The starting design is a 65-residue minibinder built from two helices, and it has no settled position on its target, an SRPBCC family protein. All structures here are computed, as is every verdict on whether a substitution helps, harms or makes no difference; nothing is measured.

Target sequence: MTFSHTISAPPEKVWRCLTDVARYPALLTKVDATELLHGQAFGTGTSWRETRRPYGWPVTVELRVTDCRPPFRYVVECFAGGHGVTEYRLVPGAAGGTTDLQLTYTLTGGSPIHRISRIIARRRFVTCVRENNVQDLLDIERACGANA

Starting design: SRELREMETVLLNKLGYIKMLQKDYDAAVARGASDDEVAEARRNVDDAVLDLLRAYMKYIRAEQQ

Computed backbone of the complex, before any changes:
């Protein structure tokens, strides 16, 4: 699944907002809490726990950065009912001082019970993923776009 | 672990319950039941799917401990 939004800020500013993990609960409407596990500068190997409420139930997952090319690209993985991977791409926009922010989310693997549960609840699962990623993009624009 | 296997049993029971409710919905549609009856059968399926997803989130959390 791919989600994109044009943000009225240059890639370097968008990067600083996106990678300020400690501030996610203040910046991202869907994030209840974060706990940094690696407190160094954001880069490959950075990890944190992140709490959201998918379907109204609090779920905490551990995320880790597997590739980082500032200020243009990074990849985050998580193992929760499968292998979740999110690629973030910050493409300089056509208009100066803008960024096309693109998120590509994939979830693969998991035991049969994980896969069967996602099949049965496919529509709600896809809707939840879409709502969370779209809201995150809107929140980043609010936090660091022209209106910030 | 024993806790995870117990949660798997809960999930399997909820999956079976949803299949039963889906059959009830399909039967209501096939016999041309009223719009209100079909809508209620649909709500029963939707509510059970949400209940499954909440139990599934608990299972994911337990797997990570």
């Amino acid at each position: 699944m791919t989600f994109s939004h044009t943000i009225s800020a240059p890639p370097e500013k968008v990067w600083r907002c996106l990678t300020d993990v400690a501030r996610y609960p203040a910046l991202l409407t869907k994030v209840d809490a974060t706990e940094l596990l690696h407190g160094q500068a954001f880069g490959t190997g950075t990890s944190w726990r992140e709490t959201r409420r998918p379907y109204g139930w609090p779920v905490t997952v551990e995320l880790r950065v597997t590739d980082c090319r500032p200020p243009f690209r990074y990849v985050v993985e998580c193992f929760a009912g499968g292998h979740g991977v999110t690629e973030y791409r910050l493409v300089p926009g056509a208009a100066g001082g803008t960024t096309d922010l693109q998120l590509t989310y994939t979830l693969t693997g998991g035991s049969p019970i994980h896969r069967i549960s996602r099949i049965i609840a496919r529509r709600r699962f896809v809707t939840c993923v879409r709502e969370n990623n779209v809201q995150d993009l809107l929140d980043i624009e609010r936090a660091c776009g022209a209106n910030a | 672990s024993r806790e995870l296997r117990e949660m798997e049993t809960v999930l399997l029971n909820k999956l079976g319950y949803i299949k039963m409710l889906q059959k009830d919905y399909d039967a209501a549609v096939a016999r041309g039941a009223s719009d209100d009856e079909v809508a209620e059968a649909r709500r029963n399926v939707d509510d059970a799917v949400l209940d499954l997803l909440r139990a599934y989130m608990k299972y994911i959390r337990a797997e990570q401990q």

Each round alters the working design, the best variant so far. Residues belong to the binder unless identified as the target's.

## Round 1: Glu8→Leu

Leucine replaces Glu8 on the first helix, where no target partner can yet be assigned. Predicted affinity falls, and the starting design stays. The variant cannot be placed reliably either, so contacts offer no explanation.

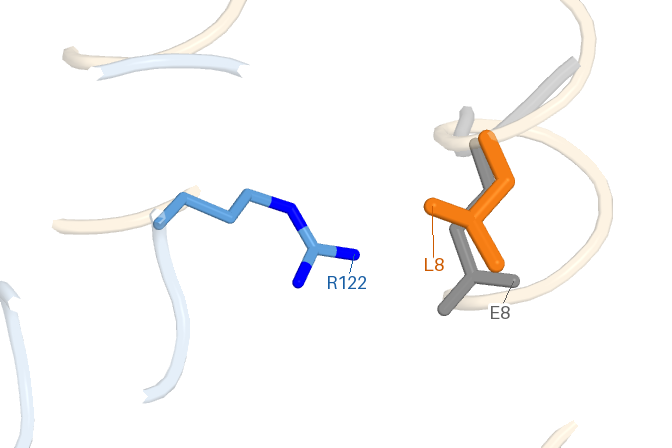
Glu8→Leu near target Arg122, with the old binder laid onto the new pose, the old side chain gray, the new one orange and the target blue. Here and below, any dashes link polar atoms that lie close in one sampled model; the description keeps to bonds found in a majority of the models.

## Round 2: Leu15→Asn

Leu15, also on the first helix and without assignable contacts, becomes asparagine. Predicted binding is improved, and this becomes the working design. The binder now takes a definite position, with Asn15 against target Ile116 and Ile120. No hydrogen bond appears there, so the side chain's shape may matter more than its polarity.

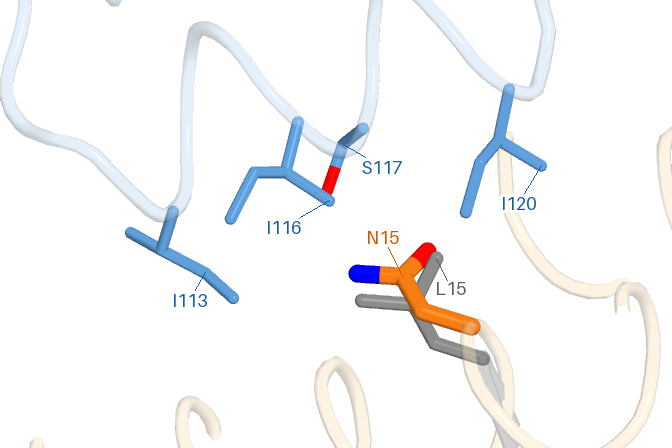
Leu15→Asn with target Ile113, Ile116, Ser117 and Ile120.

## Round 3: Asp46→Trp

On the second helix, Asp46, which only grazes target Arg124, is changed to tryptophan. The variant underperforms in silico and is set aside. Its placement becomes uncertain, perhaps because a bulky neutral ring suits this arginine-bearing surface less well than a small carboxylate.

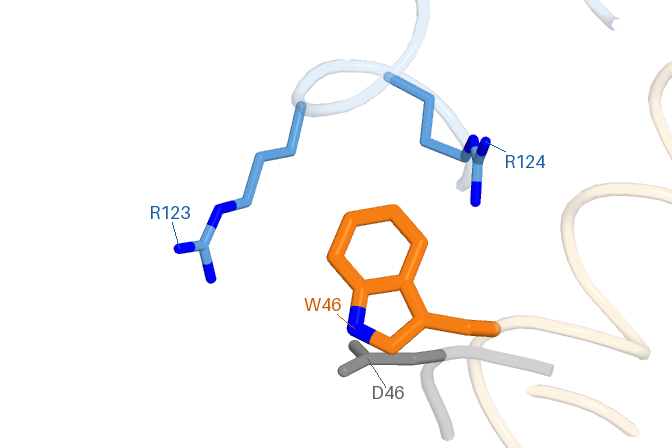
Asp46→Trp beside target Arg123 and Arg124.

## Round 4: Ile18→Trp and Lys58→Leu

Tryptophan replaces Ile18, which rests on target Ile120, and leucine replaces Lys58, which lies against target Trp57. Predicted affinity decreases sharply, and neither is kept. No dependable pose remains. The indole may crowd the target's helix, but its effect cannot be separated from the loss of the lysine.

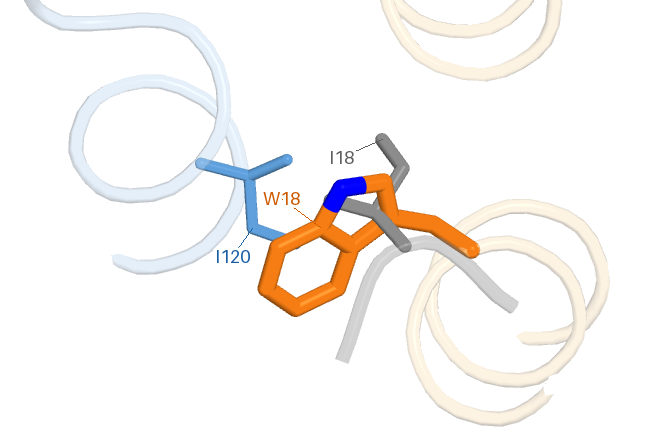
Ile18→Trp next to target Ile120.

## Round 5: Arg42→Asp

Arg42, on the second helix, sits close to another positive charge, target Arg123; aspartate reverses its sign. Predicted affinity rises, and Asp42 joins the working design. It forms a salt bridge with that arginine, so the likely gain is repulsion turned into attraction. Elsewhere, Asp46 now pairs with target Arg124, and Leu53 meets target Trp57.

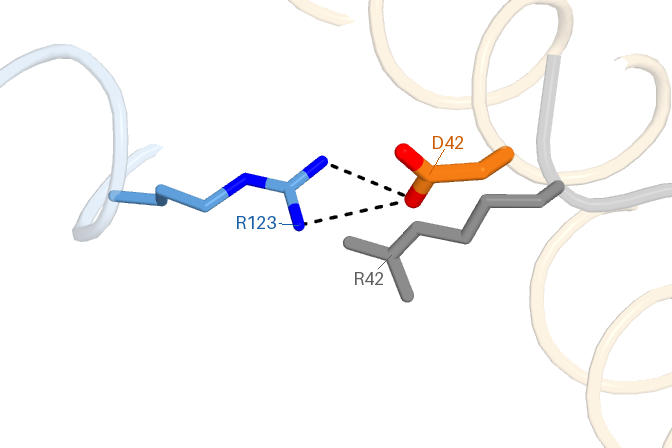
Arg42→Asp with target Arg123.

## Round 6: Tyr59→Asn

Tyr59, whose ring lies against target Ile113 and His114, is shortened to asparagine. Predicted binding is reduced, so tyrosine stays. Asn59 hydrogen-bonds to target His114, and new bonds form elsewhere, but the Asp42 salt bridge goes, and Leu53 and Arg54 leave target Trp57. The added hydrogen bonds apparently do not repay the lost packing and charge pairing.

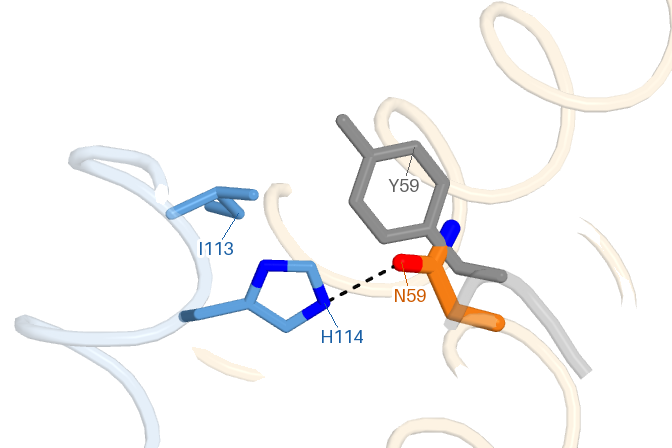
Tyr59→Asn beside target Ile113 and His114.

## Round 7: Glu63→Trp

Near the end of the second helix, tryptophan replaces Glu63, a hydrogen-bond partner of target His114. Predicted affinity falls steeply, and glutamate is retained. The binder can no longer be positioned with confidence. Losing the acceptor, adding a large ring, or both could be responsible.

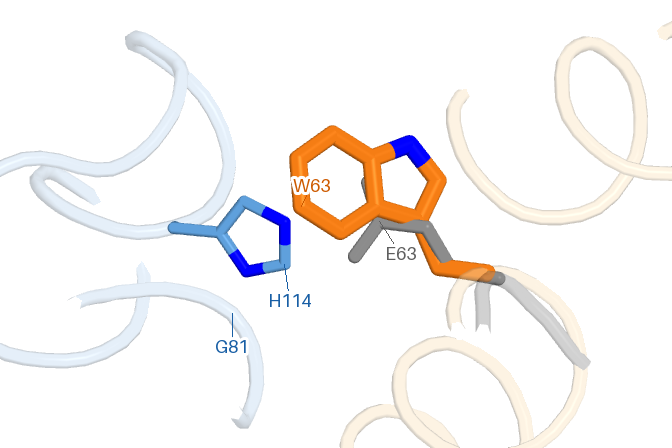
Glu63→Trp with target Gly81 and His114.

## Round 8: Asn15→Leu and Gln64→Arg

Asn15, against target Ile116 and Ile120, reverts to leucine, while Gln64, hydrogen-bonded to the backbone of target Phe79, becomes arginine. The pair underperforms badly in silico and is dropped. The pose is again unresolved, as in the earlier designs with Leu15. That casts suspicion on leucine, although Arg64 may contribute.

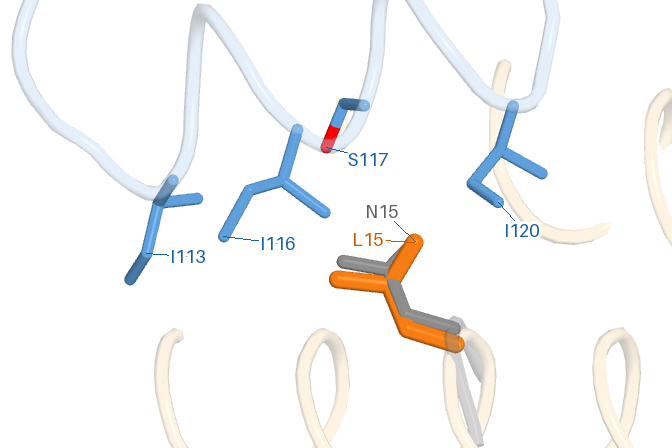
Asn15→Leu among target Ile113, Ile116, Ser117 and Ile120.

## Round 9: Asn15→Asp

Asn15, still on target Ile116 and Ile120, is exchanged for its charged counterpart, aspartate. Predicted affinity decreases, and asparagine remains. Asp15 keeps both contacts and adds a hydrogen bond to target Ser117. Stripping water from a carboxylate beside two isoleucines probably costs more than that bond returns.

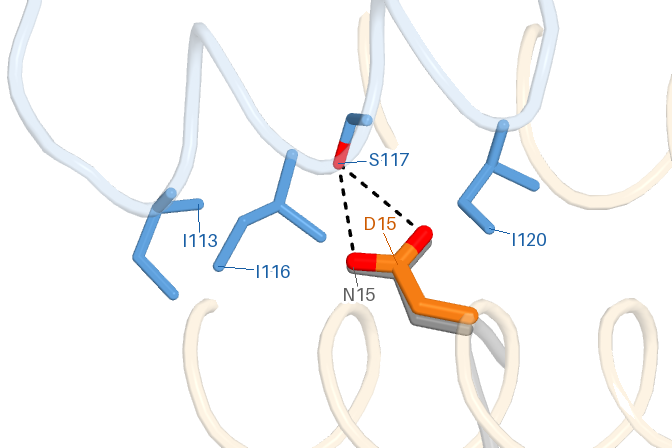
Asn15→Asp with target Ile113, Ile116, Ser117 and Ile120.

## Round 10: Tyr56→Phe

Tyr56 lies against target His114 and Ser117 and hydrogen-bonds to the histidine; phenylalanine removes its hydroxyl. Predicted binding is essentially unchanged, and the working design keeps tyrosine. Phe56 loses the bond, holds both packing contacts and reaches target Phe125. The hydroxyl seems dispensable, or else the new contact offsets its loss.

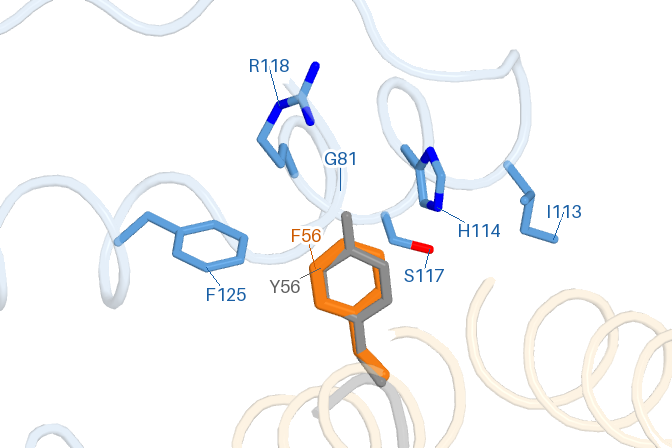
Tyr56→Phe amid target His114, Ser117, Arg118 and Phe125.

## Round 11: Ile60→Tyr

Tyrosine replaces Ile60, which sits on a target loop at Ala80 and Gly81. A large fall in predicted affinity follows, and isoleucine stays. The variant finds no convincing seat. Such small target residues bring the backbone close, plausibly leaving no room for a long, rigid side chain.

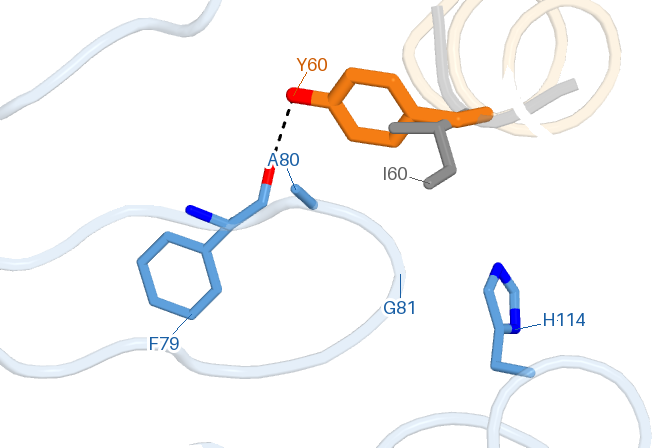
Ile60→Tyr near target Phe79, Ala80, Gly81 and His114.

## Round 12: Leu11→Ile and Tyr56→Gln

Leu11, touching target Ile113, becomes isoleucine, and Tyr56, on target His114 and Ser117, becomes glutamine. Predicted binding is reduced, and both are discarded. Ile11 keeps its partner, while Gln56 preserves the hydrogen bond to target His114 without the ring's packing. Among other shifts, Tyr59 leaves target Ile113. Read alongside round 10, this suggests that packing matters more than the bond at position 56, though neither substitution is isolated.

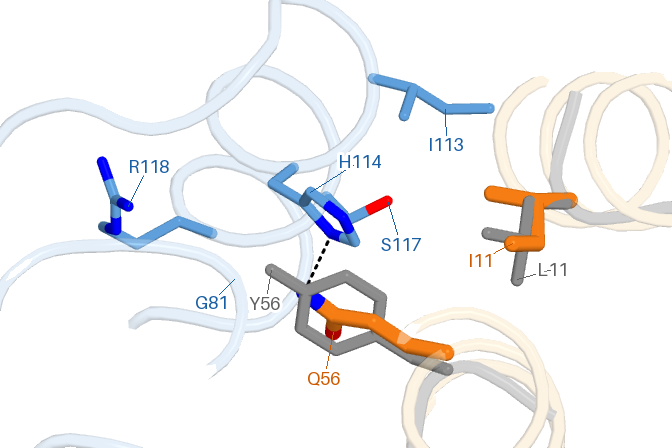
Tyr56→Gln and Leu11→Ile with target Ile113, His114, Ser117 and Arg118.

## Round 13: Asn15→Ile and Val49→Ser

Isoleucine replaces Asn15 against target Ile116 and Ile120, and serine replaces Val49 against target Ala121 and Arg124. Predicted affinity increases greatly, and both enter the working design.

Ile15 contacts the same two isoleucines, while Ser49 keeps only the alanine. Nearby leucines resettle: Leu50 gains target Tyr55, Leu52 moves from target Ile120 to Ser117, and Leu53 from target Trp57 to Phe125. Tyr56 loses its bond to target His114. Isoleucine, branched nearer the backbone than leucine, may offer nonpolar surface in a shape that fits, and the smaller serine may let the second helix settle. The credit belongs to the pair.

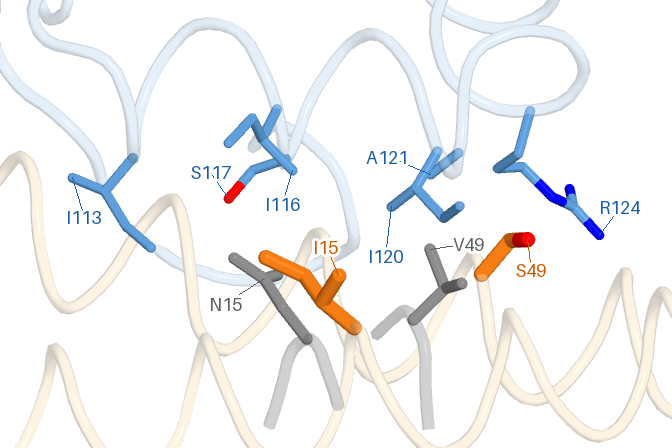
Asn15→Ile and Val49→Ser with target Ile116, Ile120, Ala121 and Arg124.

## Round 14: Leu52→Ser and Arg54→Glu

Leu52, on target Ser117, becomes serine. Arg54, which leans on target Tyr55 and hydrogen-bonds to its backbone, becomes glutamate. This variant underperforms in silico and is not carried forward. Ser52 has no lasting contact, and Glu54 keeps the packing but cannot donate the bond. Either loss could explain the result, despite added contacts from Glu8 and Asp46.

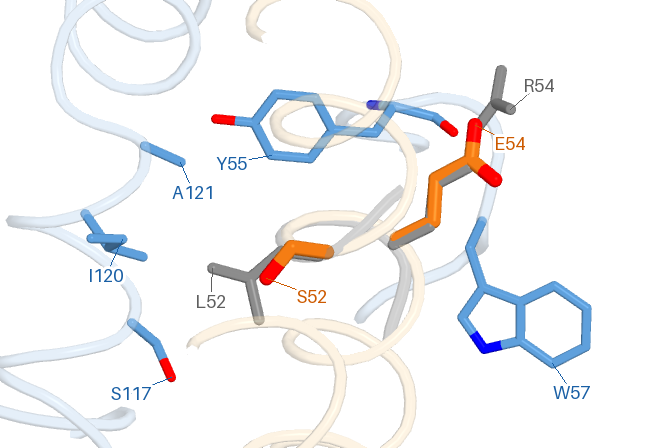
Arg54→Glu and Leu52→Ser with target Tyr55, Trp57, Ser117 and Ile120.

## Round 15: Ile60→Lys

Ile60, now resting on target Ala80, is changed to lysine. Predicted binding is much reduced, and isoleucine is kept. As with tyrosine here, no reliable pose emerges. Both replacements are longer and end in polar groups, suggesting a site suited to a compact nonpolar residue.

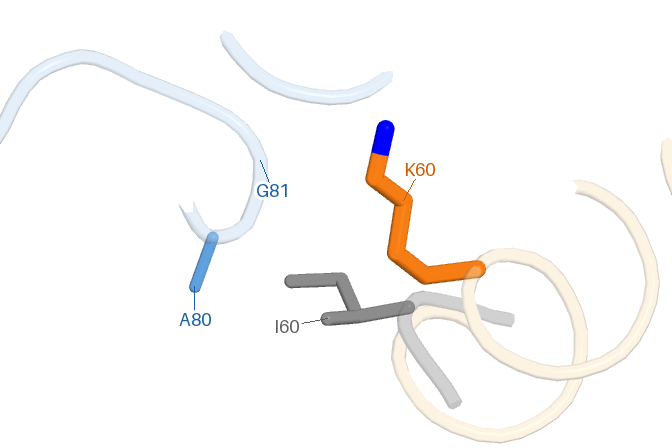
Ile60→Lys beside target Ala80 and Gly81.

## Round 16: Leu52→Ala

Leu52, in contact with target Ser117, is trimmed to alanine. Predicted affinity falls a long way, so leucine remains. The binder's position becomes doubtful, possibly because a methyl group leaves a gap. Serine here also accompanied a decline, though the contacts do not explain why that one was milder.

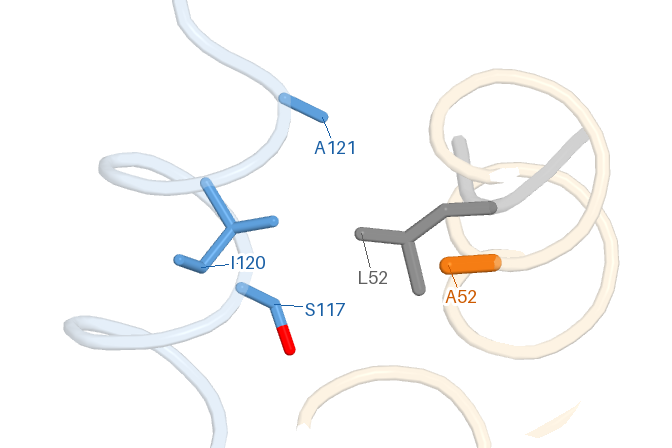
Leu52→Ala near target Ser117, Ile120 and Ala121.

## Round 17: Leu12→Met and Glu63→Lys

Methionine replaces Leu12, which touches target Ile113, and lysine replaces Glu63, which hydrogen-bonds to target His114. Predicted affinity decreases markedly, and neither is adopted. Met12 only brushes its partner, and Lys63 holds none steadily. Ile15 also loses target Ile120, and Tyr56 loses its packing on target Ser117 and a bond to target Arg118. Round 7 makes the missing glutamate a plausible cause, without clearing methionine.

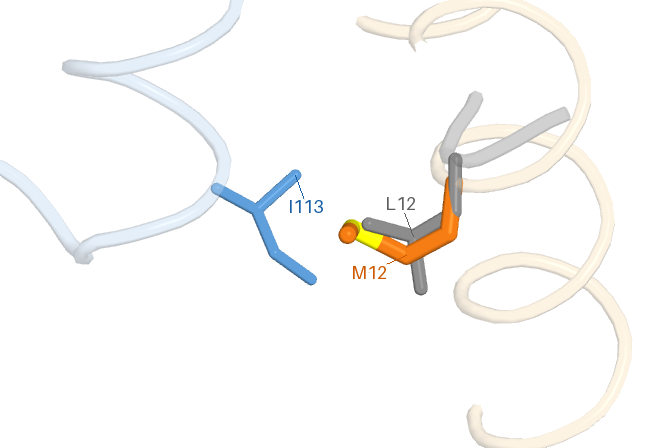
Leu12→Met next to target Ile113.

## Round 18: Arg54→Lys

Arg54, engaging both the ring and the backbone of target Tyr55, becomes lysine. Predicted binding is about the same, and arginine stays. Lys54 keeps the packing without the hydrogen bond. That bond therefore looks inessential, which points to the charge reversal or to Ser52 as the liability in round 14.

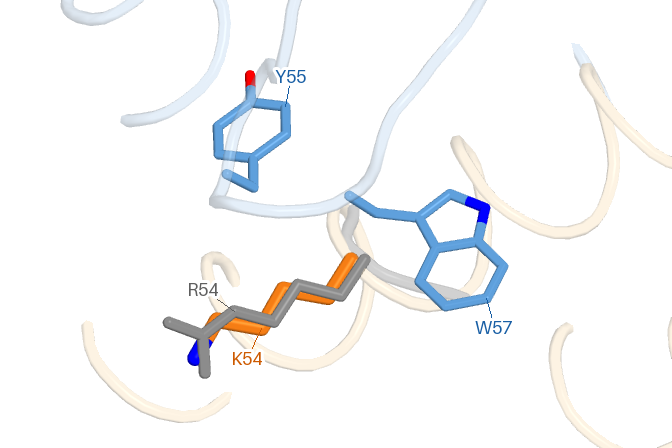
Arg54→Lys with target Tyr55 and Trp57.

## Round 19: Tyr56→Leu and Arg61→Gln

Leucine replaces Tyr56, which contacts target His114, Ser117 and Arg118 and hydrogen-bonds to that arginine. Glutamine replaces Arg61, which bonds to the backbone of target Pro58. The pair outperforms the working design in silico, and both are kept.

Leu56 still lies against target His114 and Ser117, while Gln61 retains the backbone bond and adds one to target Trp57. Ser49, Leu52 and Ile60 gain packing on target Arg124, Ile120 and His114 respectively; Met57 leaves target Pro54, and Gln64 loses a backbone bond to target Thr60. A closer fit, the extra bond from Gln61, or both may account for the gain.

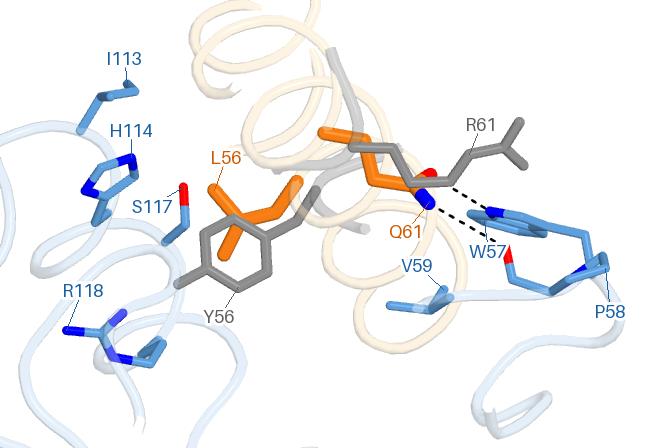
Tyr56→Leu and Arg61→Gln with target Trp57, Pro58, His114, Ser117 and Arg118.

## The resulting design

The round 19 variant is the best overall, with a confidently modelled interface and predicted binding far better than the start's. It carries Leu15→Ile, Arg42→Asp, Val49→Ser, Tyr56→Leu and Arg61→Gln.

Final design: SRELREMETVLLNKIGYIKMLQKDYDAAVARGASDDEVAEADRNVDDASLDLLRALMKYIQAEQQ

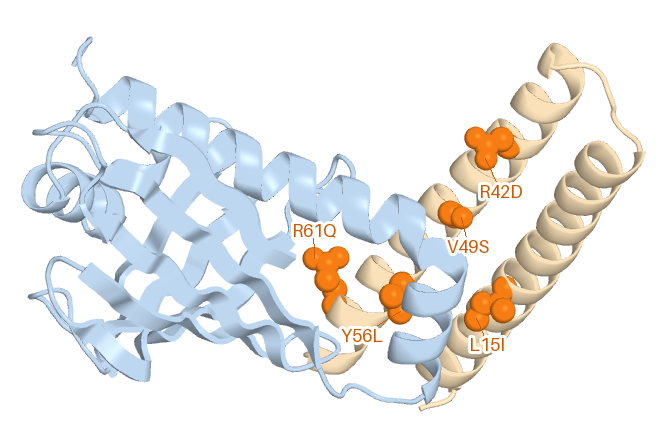
The whole final complex, with the target pale blue, the binder pale orange and the side chains that differ from the start as orange spheres.

## What the target wants

The predictions favor nonpolar cover for the target helix bearing Ile113, Ile116 and Ile120, supplied by binder Leu11, Leu12, Ile15, Ile18, Leu52 and Tyr59. Shape appears to count at position 15: isoleucine, tested together with Ser49, does best, while leucine and aspartate both trail asparagine. Position 56 seems to need packing on target His114 and Ser117 more than a hydrogen bond, and position 60 a compact nonpolar side chain against the target's Ala80 and Gly81. Binder Leu50, Leu53 and Met57 lie on the target's aromatic patch of Tyr55, Trp57 and Phe125, where arginine and lysine serve about equally at binder position 54.

Around this core, the predictions favor matched polar groups. Binder Asp42 and Asp46 face target Arg123 and Arg124, Glu63 bonds to target His114, and Gln61 and Gln64 bond to the target's backbone. They disfavor a positive charge at 42, a negative one at 15, small residues at 52 or 59, longer polar-tipped ones at 60, and tryptophan in place of the acids at 46 and 63.